# A nanobody interface on a MafI family immunity protein

The starting design is a 125-residue nanobody (VHH) that sits with all three of its CDR loops against a largely helical surface of a MafI family immunity protein from *Escherichia*. The target sequence may represent a single domain of that protein. All structures and effects on binding described here come from computation rather than experiment.

Target sequence: MMTTATGIELKEFGENFHDRLSEDELNYALSYIDFGEEPLAFEILCDYICENDLVITKSEYEHLCSF

Starting nanobody: QVQLVESGGGVVQPGRSLRLSCAASGSTSSIIIMGWYRQAPGKQRELVASIIISSGATNYADSVKGRFTISRDNSKNTMYLQMNSLKPEDTAVYYCYAHVFLLLSSGEVSPRKYWGQGTQVTVSS

Co-folded model of the target and the binder:
Amino acid sequence: MMTTATGIELKEFGENFHDRLSEDELNYALSYIDFGEEPLAFEILCDYICENDLVITKSEYEHLCSF
Amino acid sequence: QVQLVESGGGVVQPGRSLRLSCAASGSTSSIIIMGWYRQAPGKQRELVASIIISSGATNYADSVKGRFTISRDNSKNTMYLQMNSLKPEDTAVYYCYAHVFLLLSSGEVSPRKYWGQGTQVTVSS
Repeated sequence: MMTTATGIELKEFGENFHDRLSEDELNYALSYIDFGEEPLAFEILCDYICENDLVITKSEYEHLCSF
Repeated sequence: QVQLVESGGGVVQPGRSLRLSCAASGSTSSIIIMGWYRQAPGKQRELVASIIISSGATNYADSVKGRFTISRDNSKNTMYLQMNSLKPEDTAVYYCYAHVFLLLSSGEVSPRKYWGQGTQVTVSS
């Protein structure tokens, strides 16, 4: 089962990272949403946030926890 | 800090089953994703399965879909990987991992990735 609302919200979350992740990284992670693989997209995005040692805001954290 | 301890690895014949466990301790309420990677000799580490803690949504590598099942027991802070119909190509060291996001005194949130020490799974006749 595919949830399009979750995919939209995850894309919006990922768009906050254009200044902190490369376009290649973001496009790769978010591309999985178009294939109905939202859990994989989320996993990859979180892995990139960790691997780039990105500090995120509390508001971003709360959004991340909604998935 | 989060500590992850794997157990359940071993040597089994093809077609048999194993159940891996990963016990988490420490600041476990900050864990967002838990899962398993594996690494066979001479190969790159690969994601096997993961679970998003808040929603329970799961992800599996294509090579294990239908054979492996990830689950967790919230009351024990323990995650499991049930591995059925094991094949020689499943032979690897299996690592539990966790994505954790830590609230800093600044109000910002810092990501951490924690790894277990690994447990060997060998599938051979």

Residues are numbered sequentially along each chain, without an antibody numbering scheme. In CDR1, I32 and I33 lie against target F42, and I33 also reaches target E43 and C46. In CDR2, I52, A57 and N59 together cover target P39, L40 and F42, while S54 and S55 hydrogen-bond to the target backbone at C65 and F67, respectively.

CDR3 supplies both polar and nonpolar contacts. Its Y97 hydrogen-bonds to target E43, H99 lies across target C46, D47 and C50, and K113 forms salt bridges with target D47 and E51. Binder F101 occupies a hydrophobic patch made by target C46, I49, I56, Y61 and L64, with binder V109 and P111 alongside.

Each mutant is made from, and compared with, the best design so far, called the template.

## The CDR1 and CDR2 contacts with target F42 and P39

The CDR1 mutation I32A ranks worse than the starting design. Isoleucine rests against the ring of target F42, whereas alanine only grazes target L64. Binder S50 and N59 gain hydrogen bonds, and binder Y97 loses its packing against target E43. The new polar contacts apparently do not repay the lost nonpolar cover.

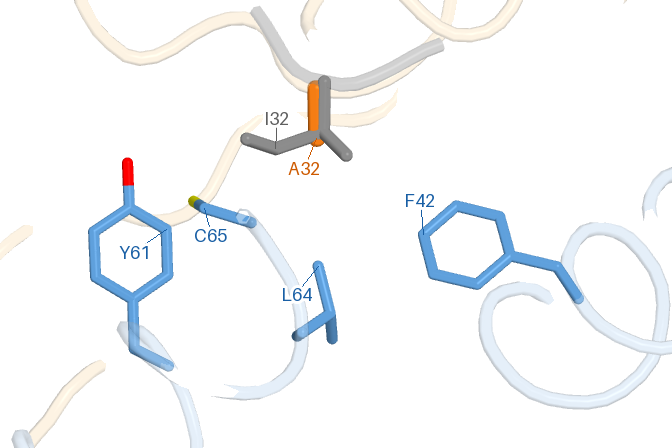
I32A near target F42, Y61, L64 and C65, with the old side chain in gray, the new one in orange and target residues in blue. These views use one predicted model apiece and draw its polar contacts as dashes; the text counts only contacts that most of the models share.

In CDR2, A57G leaves predicted binding about the same. Removing the methyl group reduces the contact with target P39 to a light touch, which suggests that this small piece of packing contributes little. The template keeps alanine.

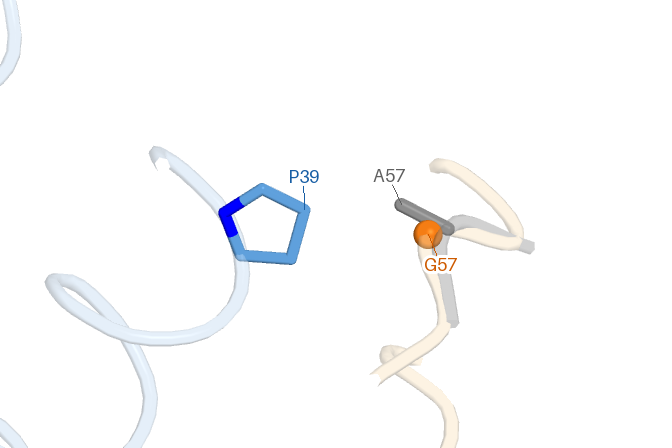
The A57G mutation beside target P39.

Predicted affinity falls with I32K. The lysine lies against target Y61 instead of F42; binder S54 also loses its bond to the target backbone, while binder S50 gains one to target E43. Both alanine and lysine give up the F42 contact, making its loss a plausible common cause.

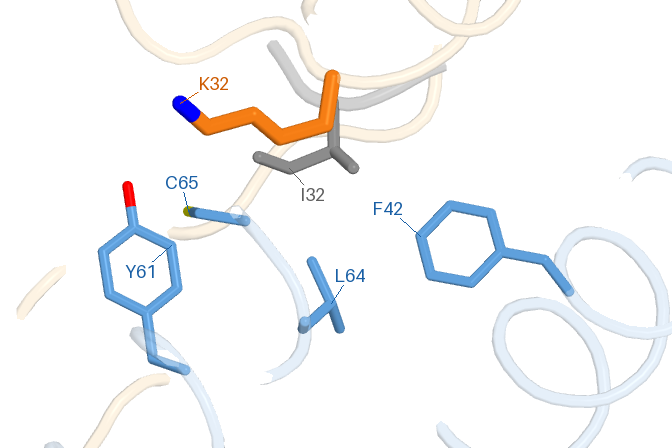
I32K with target F42, Y61, L64 and C65.

## The margins of CDR3 and CDR2

The CDR3 mutant S110D outperforms the starting design in silico and becomes the template. Neither serine nor aspartate makes a steady target contact here, so direct interactions do not explain the gain. Nearby, binder F101 adds contact with target C50 and binder L103 settles against target Y61. Binder S50 gains a bond to target E43, while the contacts of binder S54 with target C65 and binder E108 with target V55 disappear. One possibility is that aspartate changes how the loop sits.

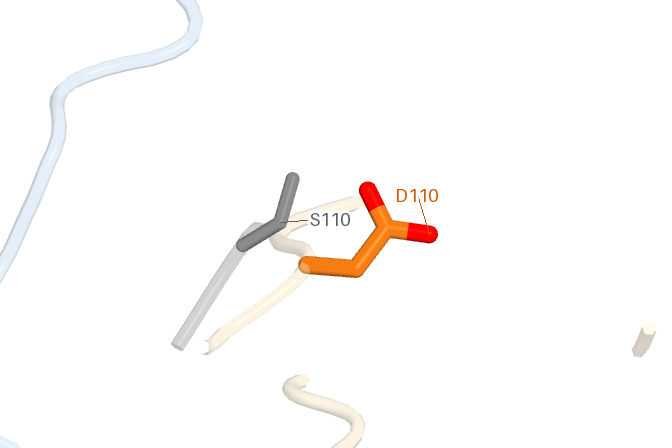
S110D in CDR3, with no target residue close enough to be drawn.

On this template, the predicted effect of R112K is negative. Both side chains are positively charged, and both only skim target C50 and D53 from the edge of CDR3. The contacts offer no explanation for the decline, and arginine stays.

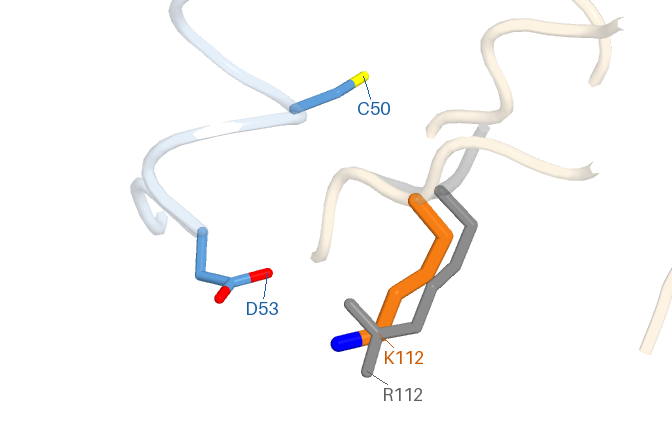
R112K beside target C50 and D53.

Combining A57G in CDR2 with L102S in CDR3 improves predicted binding, and both mutations are carried forward. Glycine again loosens the contact with target P39, and position 102 has no steady target partner before or after. Binder H99 moves its hydrogen bond from target D47 to E43, binder S50 loses its bond to that glutamate, and the backbone of binder F101 gains one to target Y61. The earlier neutral result for A57G hints at a role for L102S, perhaps through loop conformation, but L102S is not tested alone.

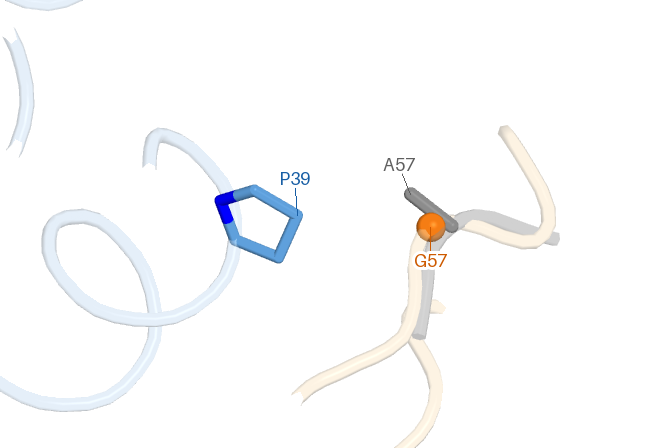
The A57G mutation of the double mutant, shown with target P39.

When R112K is repeated on the new template, predicted binding is essentially unchanged. This time lysine forms a salt bridge with target D53, where arginine only brushed target C50. A peripheral ion pair may gain little over the same charges solvated by water, and the mutation is not kept.

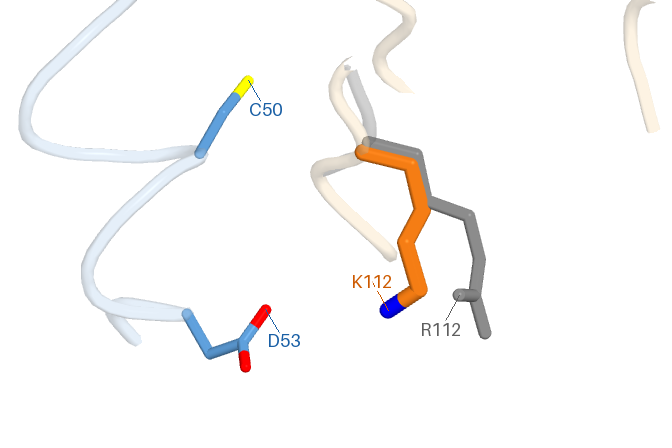
R112K with target C50 and D53.

## CDR3 and the hydrophobic patch around target Y61

The CDR3 pair F101L and L103I ranks far worse than the template. Phenylalanine spans target C46, I49, C50, I56, Y61 and L64, but leucine retains only Y61 and L64 and lacks the backbone hydrogen bond. Isoleucine at 103 still meets target Y61, while binder I32 and H99 lose some packing. The missing aromatic ring is the likeliest cause, although the two mutations are not separated.

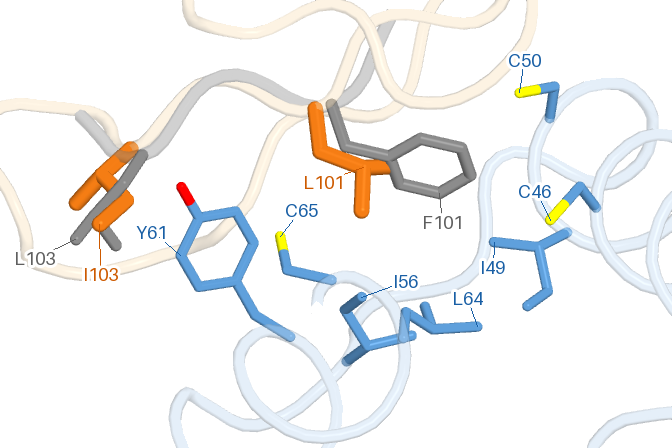
F101L and L103I among target C46, I49, C50, I56, Y61, L64 and C65.

Predicted affinity falls sharply when I33F in CDR1 is combined with F101W. Tryptophan keeps most of the hydrophobic patch but misses target C50, and phenylalanine at 33 loses target C46. Binder I32 also comes away from target F42, and binder Y97 no longer packs against target E43. Larger side chains thus give less complete packing, as might be expected of a crowded site, though either mutation could be responsible.

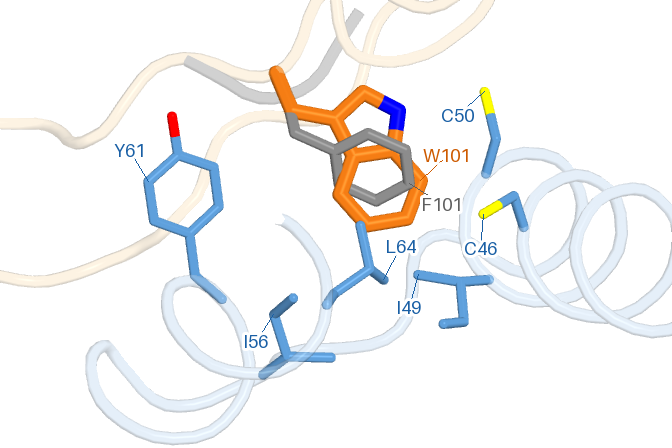
F101W with target C46, I49, C50, I56, Y61 and L64.

The single mutation L103W has a strongly negative predicted effect. Tryptophan preserves the contact with target Y61 and extends to target K58. Across the interface, binder S54 shifts its hydrogen bond from the backbone of target F67 to that of C65. The local contacts do not account for so large a penalty, although the bulky ring may alter how the nanobody is seated.

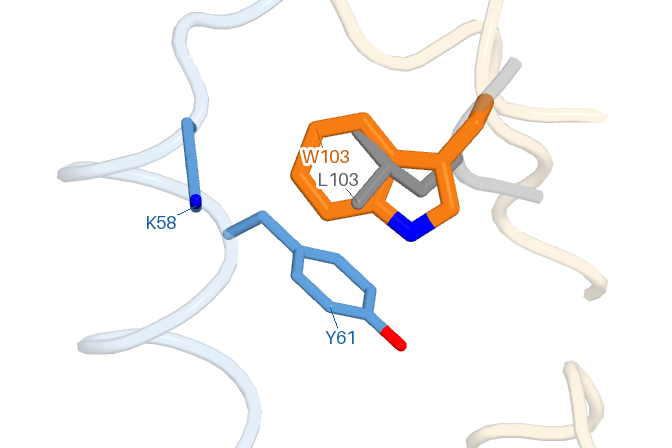
L103W beside target K58 and Y61.

## The CDR2 rim and the CDR3 contacts with target C50

Together, the CDR2 mutations S54N and G57R rank about level with the template and are not retained. Asparagine bonds to the target backbone at C65 in place of F67. Arginine reaches target T6, making both a hydrogen bond and a packing contact, where glycine merely grazed target P39. Meanwhile binder F101 loses its backbone bond to target Y61, so gains and losses may cancel.

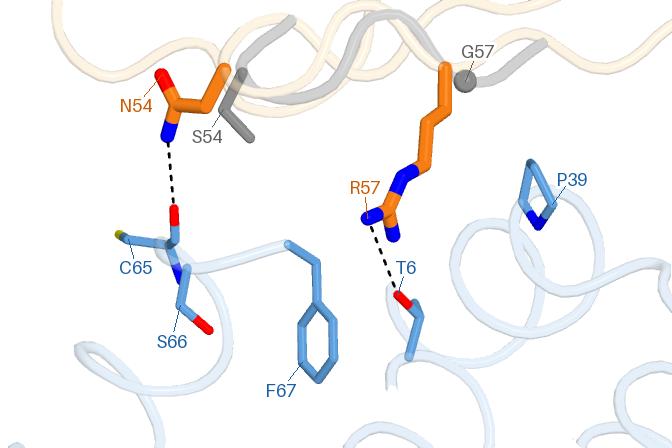
G57R and S54N with target T6, P39, C65, S66 and F67.

In CDR3, H99N reduces predicted binding. Histidine bonds to target E43 while its ring lies over target C46, D47 and C50. Asparagine bonds to target D47 but packs only against C50. The smaller amide seems able to supply a polar contact without replacing the surface of the ring.

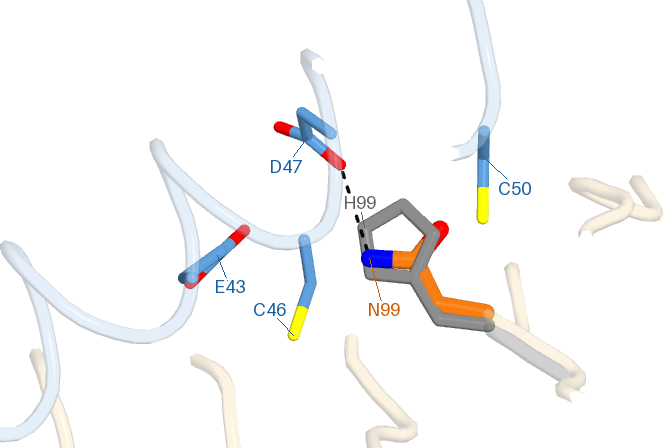
H99N facing target E43, C46, D47 and C50.

The mutant carrying S54F in CDR2 and P111G in CDR3 underperforms in silico. Phenylalanine trades the hydrogen bond to target F67 for packing against target C65. Glycine gives up the close fit of proline against target I49 and C50, and binder L103 loses contact with target Y61. A more flexible CDR3 could explain this, but the effect of S54F cannot be separated from it.

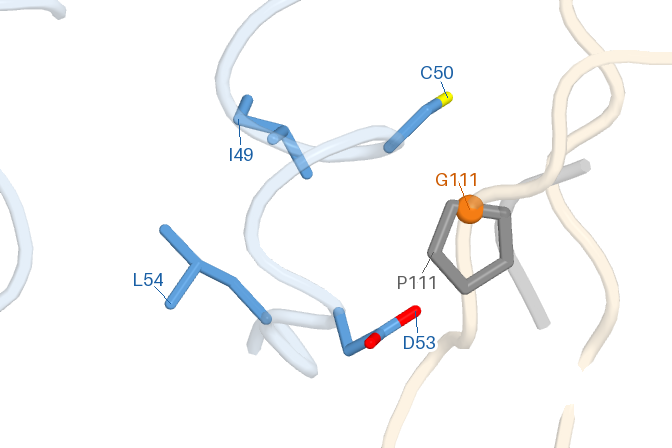
P111G near target I49, C50, D53 and L54.

The CDR2 mutation T58I makes no appreciable difference to predicted affinity. Threonine and isoleucine alike have only a glancing contact with target P39, so the added hydrophobic surface probably has little to engage. The template is unchanged.

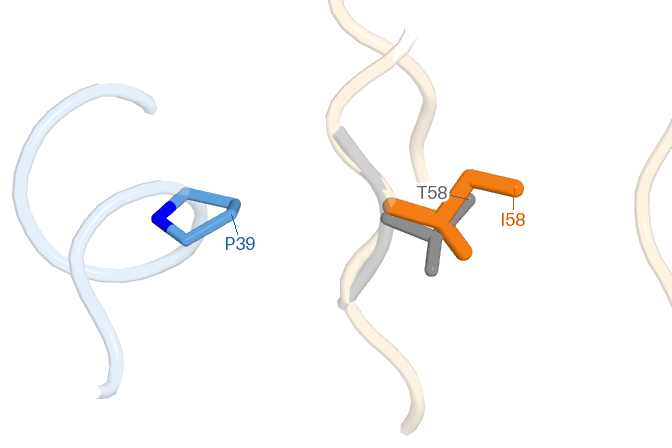
T58I beside target P39.

With S55M and G57W, also in CDR2, predicted binding is greatly reduced. Methionine lies against target F42 and F67 but loses the serine's hydrogen bond to the F67 backbone, and tryptophan covers target E38 and P39. Binder S54 loses its own bond to target F67, and binder I32 and Y97 lose packing. Added bulk appears to be a poor substitute for these backbone interactions, although neither mutation is examined alone.

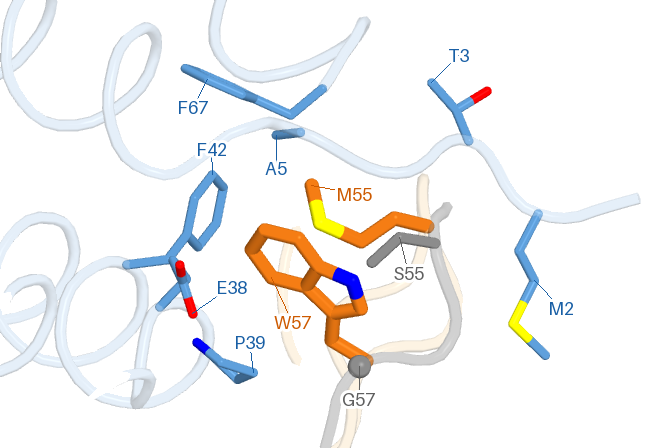
G57W and S55M with target residues including E38, P39, F42 and F67.

## The surfaces around target Y61 and E43

Back in CDR3, L103Y ranks far below the template. Like tryptophan, tyrosine keeps target Y61, adds target K58 and is accompanied by a shift of binder S54 from target F67 to C65. Binder H99 and F101 both lose contact with target C50. Taken together, the two aromatic substitutions suggest that a large ring at 103 disturbs the fit elsewhere.

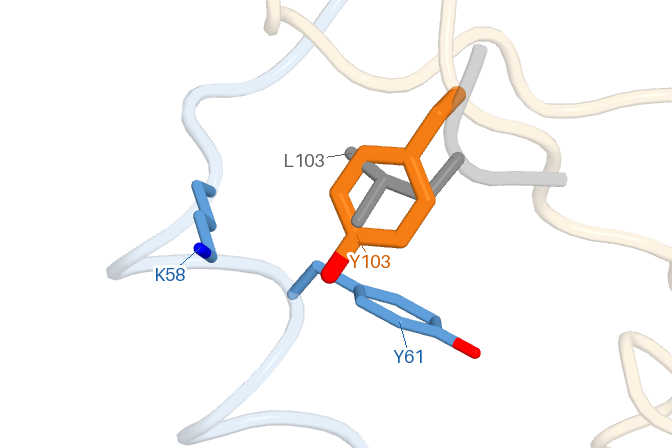
L103Y with target K58 and Y61.

The CDR2 mutation S50D causes a large fall in predicted affinity. Serine is scarcely in contact with target E43, whereas aspartate presses a second negative charge against it. Binder Y97 and H99 both lose their hydrogen bonds to this glutamate. Charge repulsion and disruption of the surrounding polar network are the probable causes.

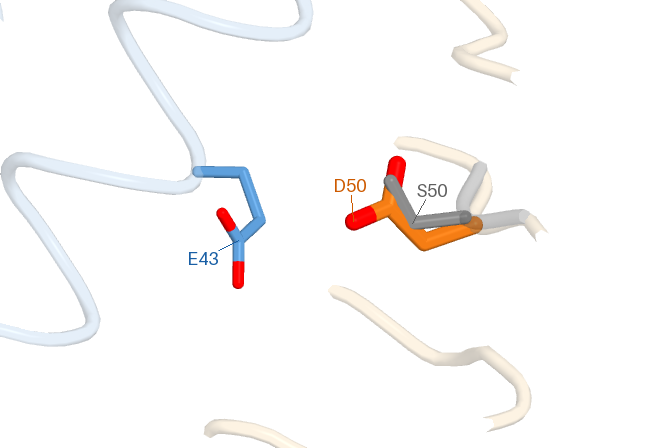
S50D next to target E43.

In CDR3, V109S underperforms the template by a wide margin in silico. Serine still contacts target I56 and Y61, and its backbone forms a hydrogen bond with that of I56. However, binder H99 loses contacts with target E43 and C50, and binder F101 loses its backbone bond to target Y61. A small polar side chain presumably covers this hydrophobic surface less well than branched valine, even when its neighbors are the same.

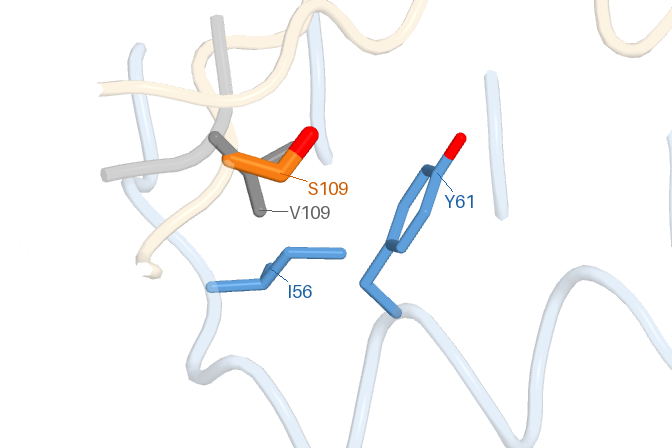
V109S against target I56 and Y61.

Predicted affinity rises with the CDR1 mutation I33T, which is kept. Isoleucine lies against target F42, E43 and C46. Threonine gives up C46 but preserves the F42 packing and hydrogen-bonds to E43. Binder S50 now also rests against target E43, while binder H99 moves its bond to target D47. Threonine seems suited to this boundary, since it can offer a methyl group to the aromatic ring and a hydroxyl to the carboxylate.

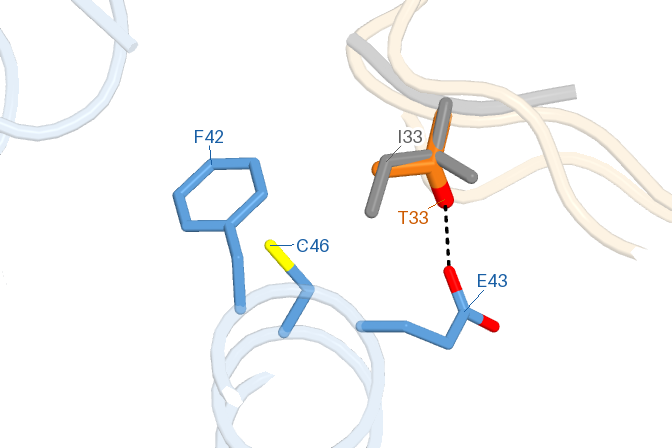
I33T with target F42, E43 and C46.

## The interface as a whole

The best design carries I33T, A57G, L102S and S110D. It ranks far better than the starting nanobody, and its interface is predicted with confidence.

Final nanobody: QVQLVESGGGVVQPGRSLRLSCAASGSTSSIITMGWYRQAPGKQRELVASIIISSGGTNYADSVKGRFTISRDNSKNTMYLQMNSLKPEDTAVYYCYAHVFSLLSSGEVDPRKYWGQGTQVTVSS

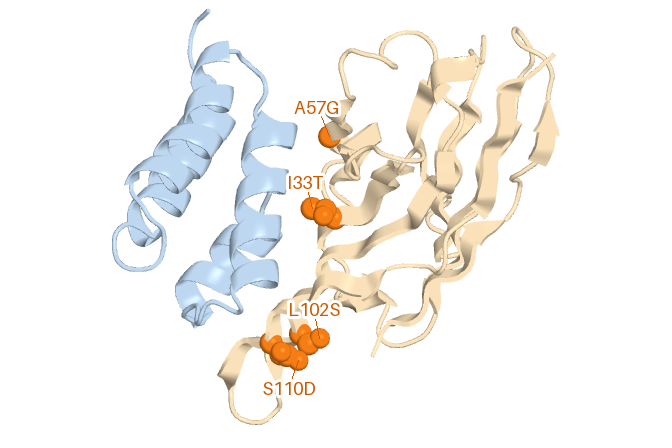
The final complex, with the target in pale blue, the binder in pale orange and the side chains that differ from the start as orange spheres.

The predictions favor a binder that covers the target's hydrophobic patch with closely fitted side chains: phenylalanine at 101, supported by leucine at 103, valine at 109 and proline at 111. Binder I32 and I52 provide similar nonpolar cover for target F42. The acidic residues of the target are best met by hydrogen-bond donors and positive charge, with binder T33 and Y97 at target E43, binder H99 at target D47, and binder K113 at target D47 and E51. The roles of binder I52, Y97 and K113 are inferred from contacts alone, since none is mutated.

At the rim, the predictions favor small polar residues at binder positions 54 and 55, which bond to the target backbone, while positions 57 and 58 tolerate some variation. Residues with little direct contact also deserve attention: aspartate is preferred to serine at binder position 110, even though it lies near the like charge of target D53 in the final model.

The predictions disfavor a negative charge at binder position 50, large aromatic rings at 103, serine at 109, and substitutions that surrender the packing at 32 or 99. Paired mutations also argue, less directly, against resizing binder F101 or adding bulk at 33, 55 and 57. On this target, a close match of size and polarity is expected to serve better than a larger side chain that simply reaches more residues.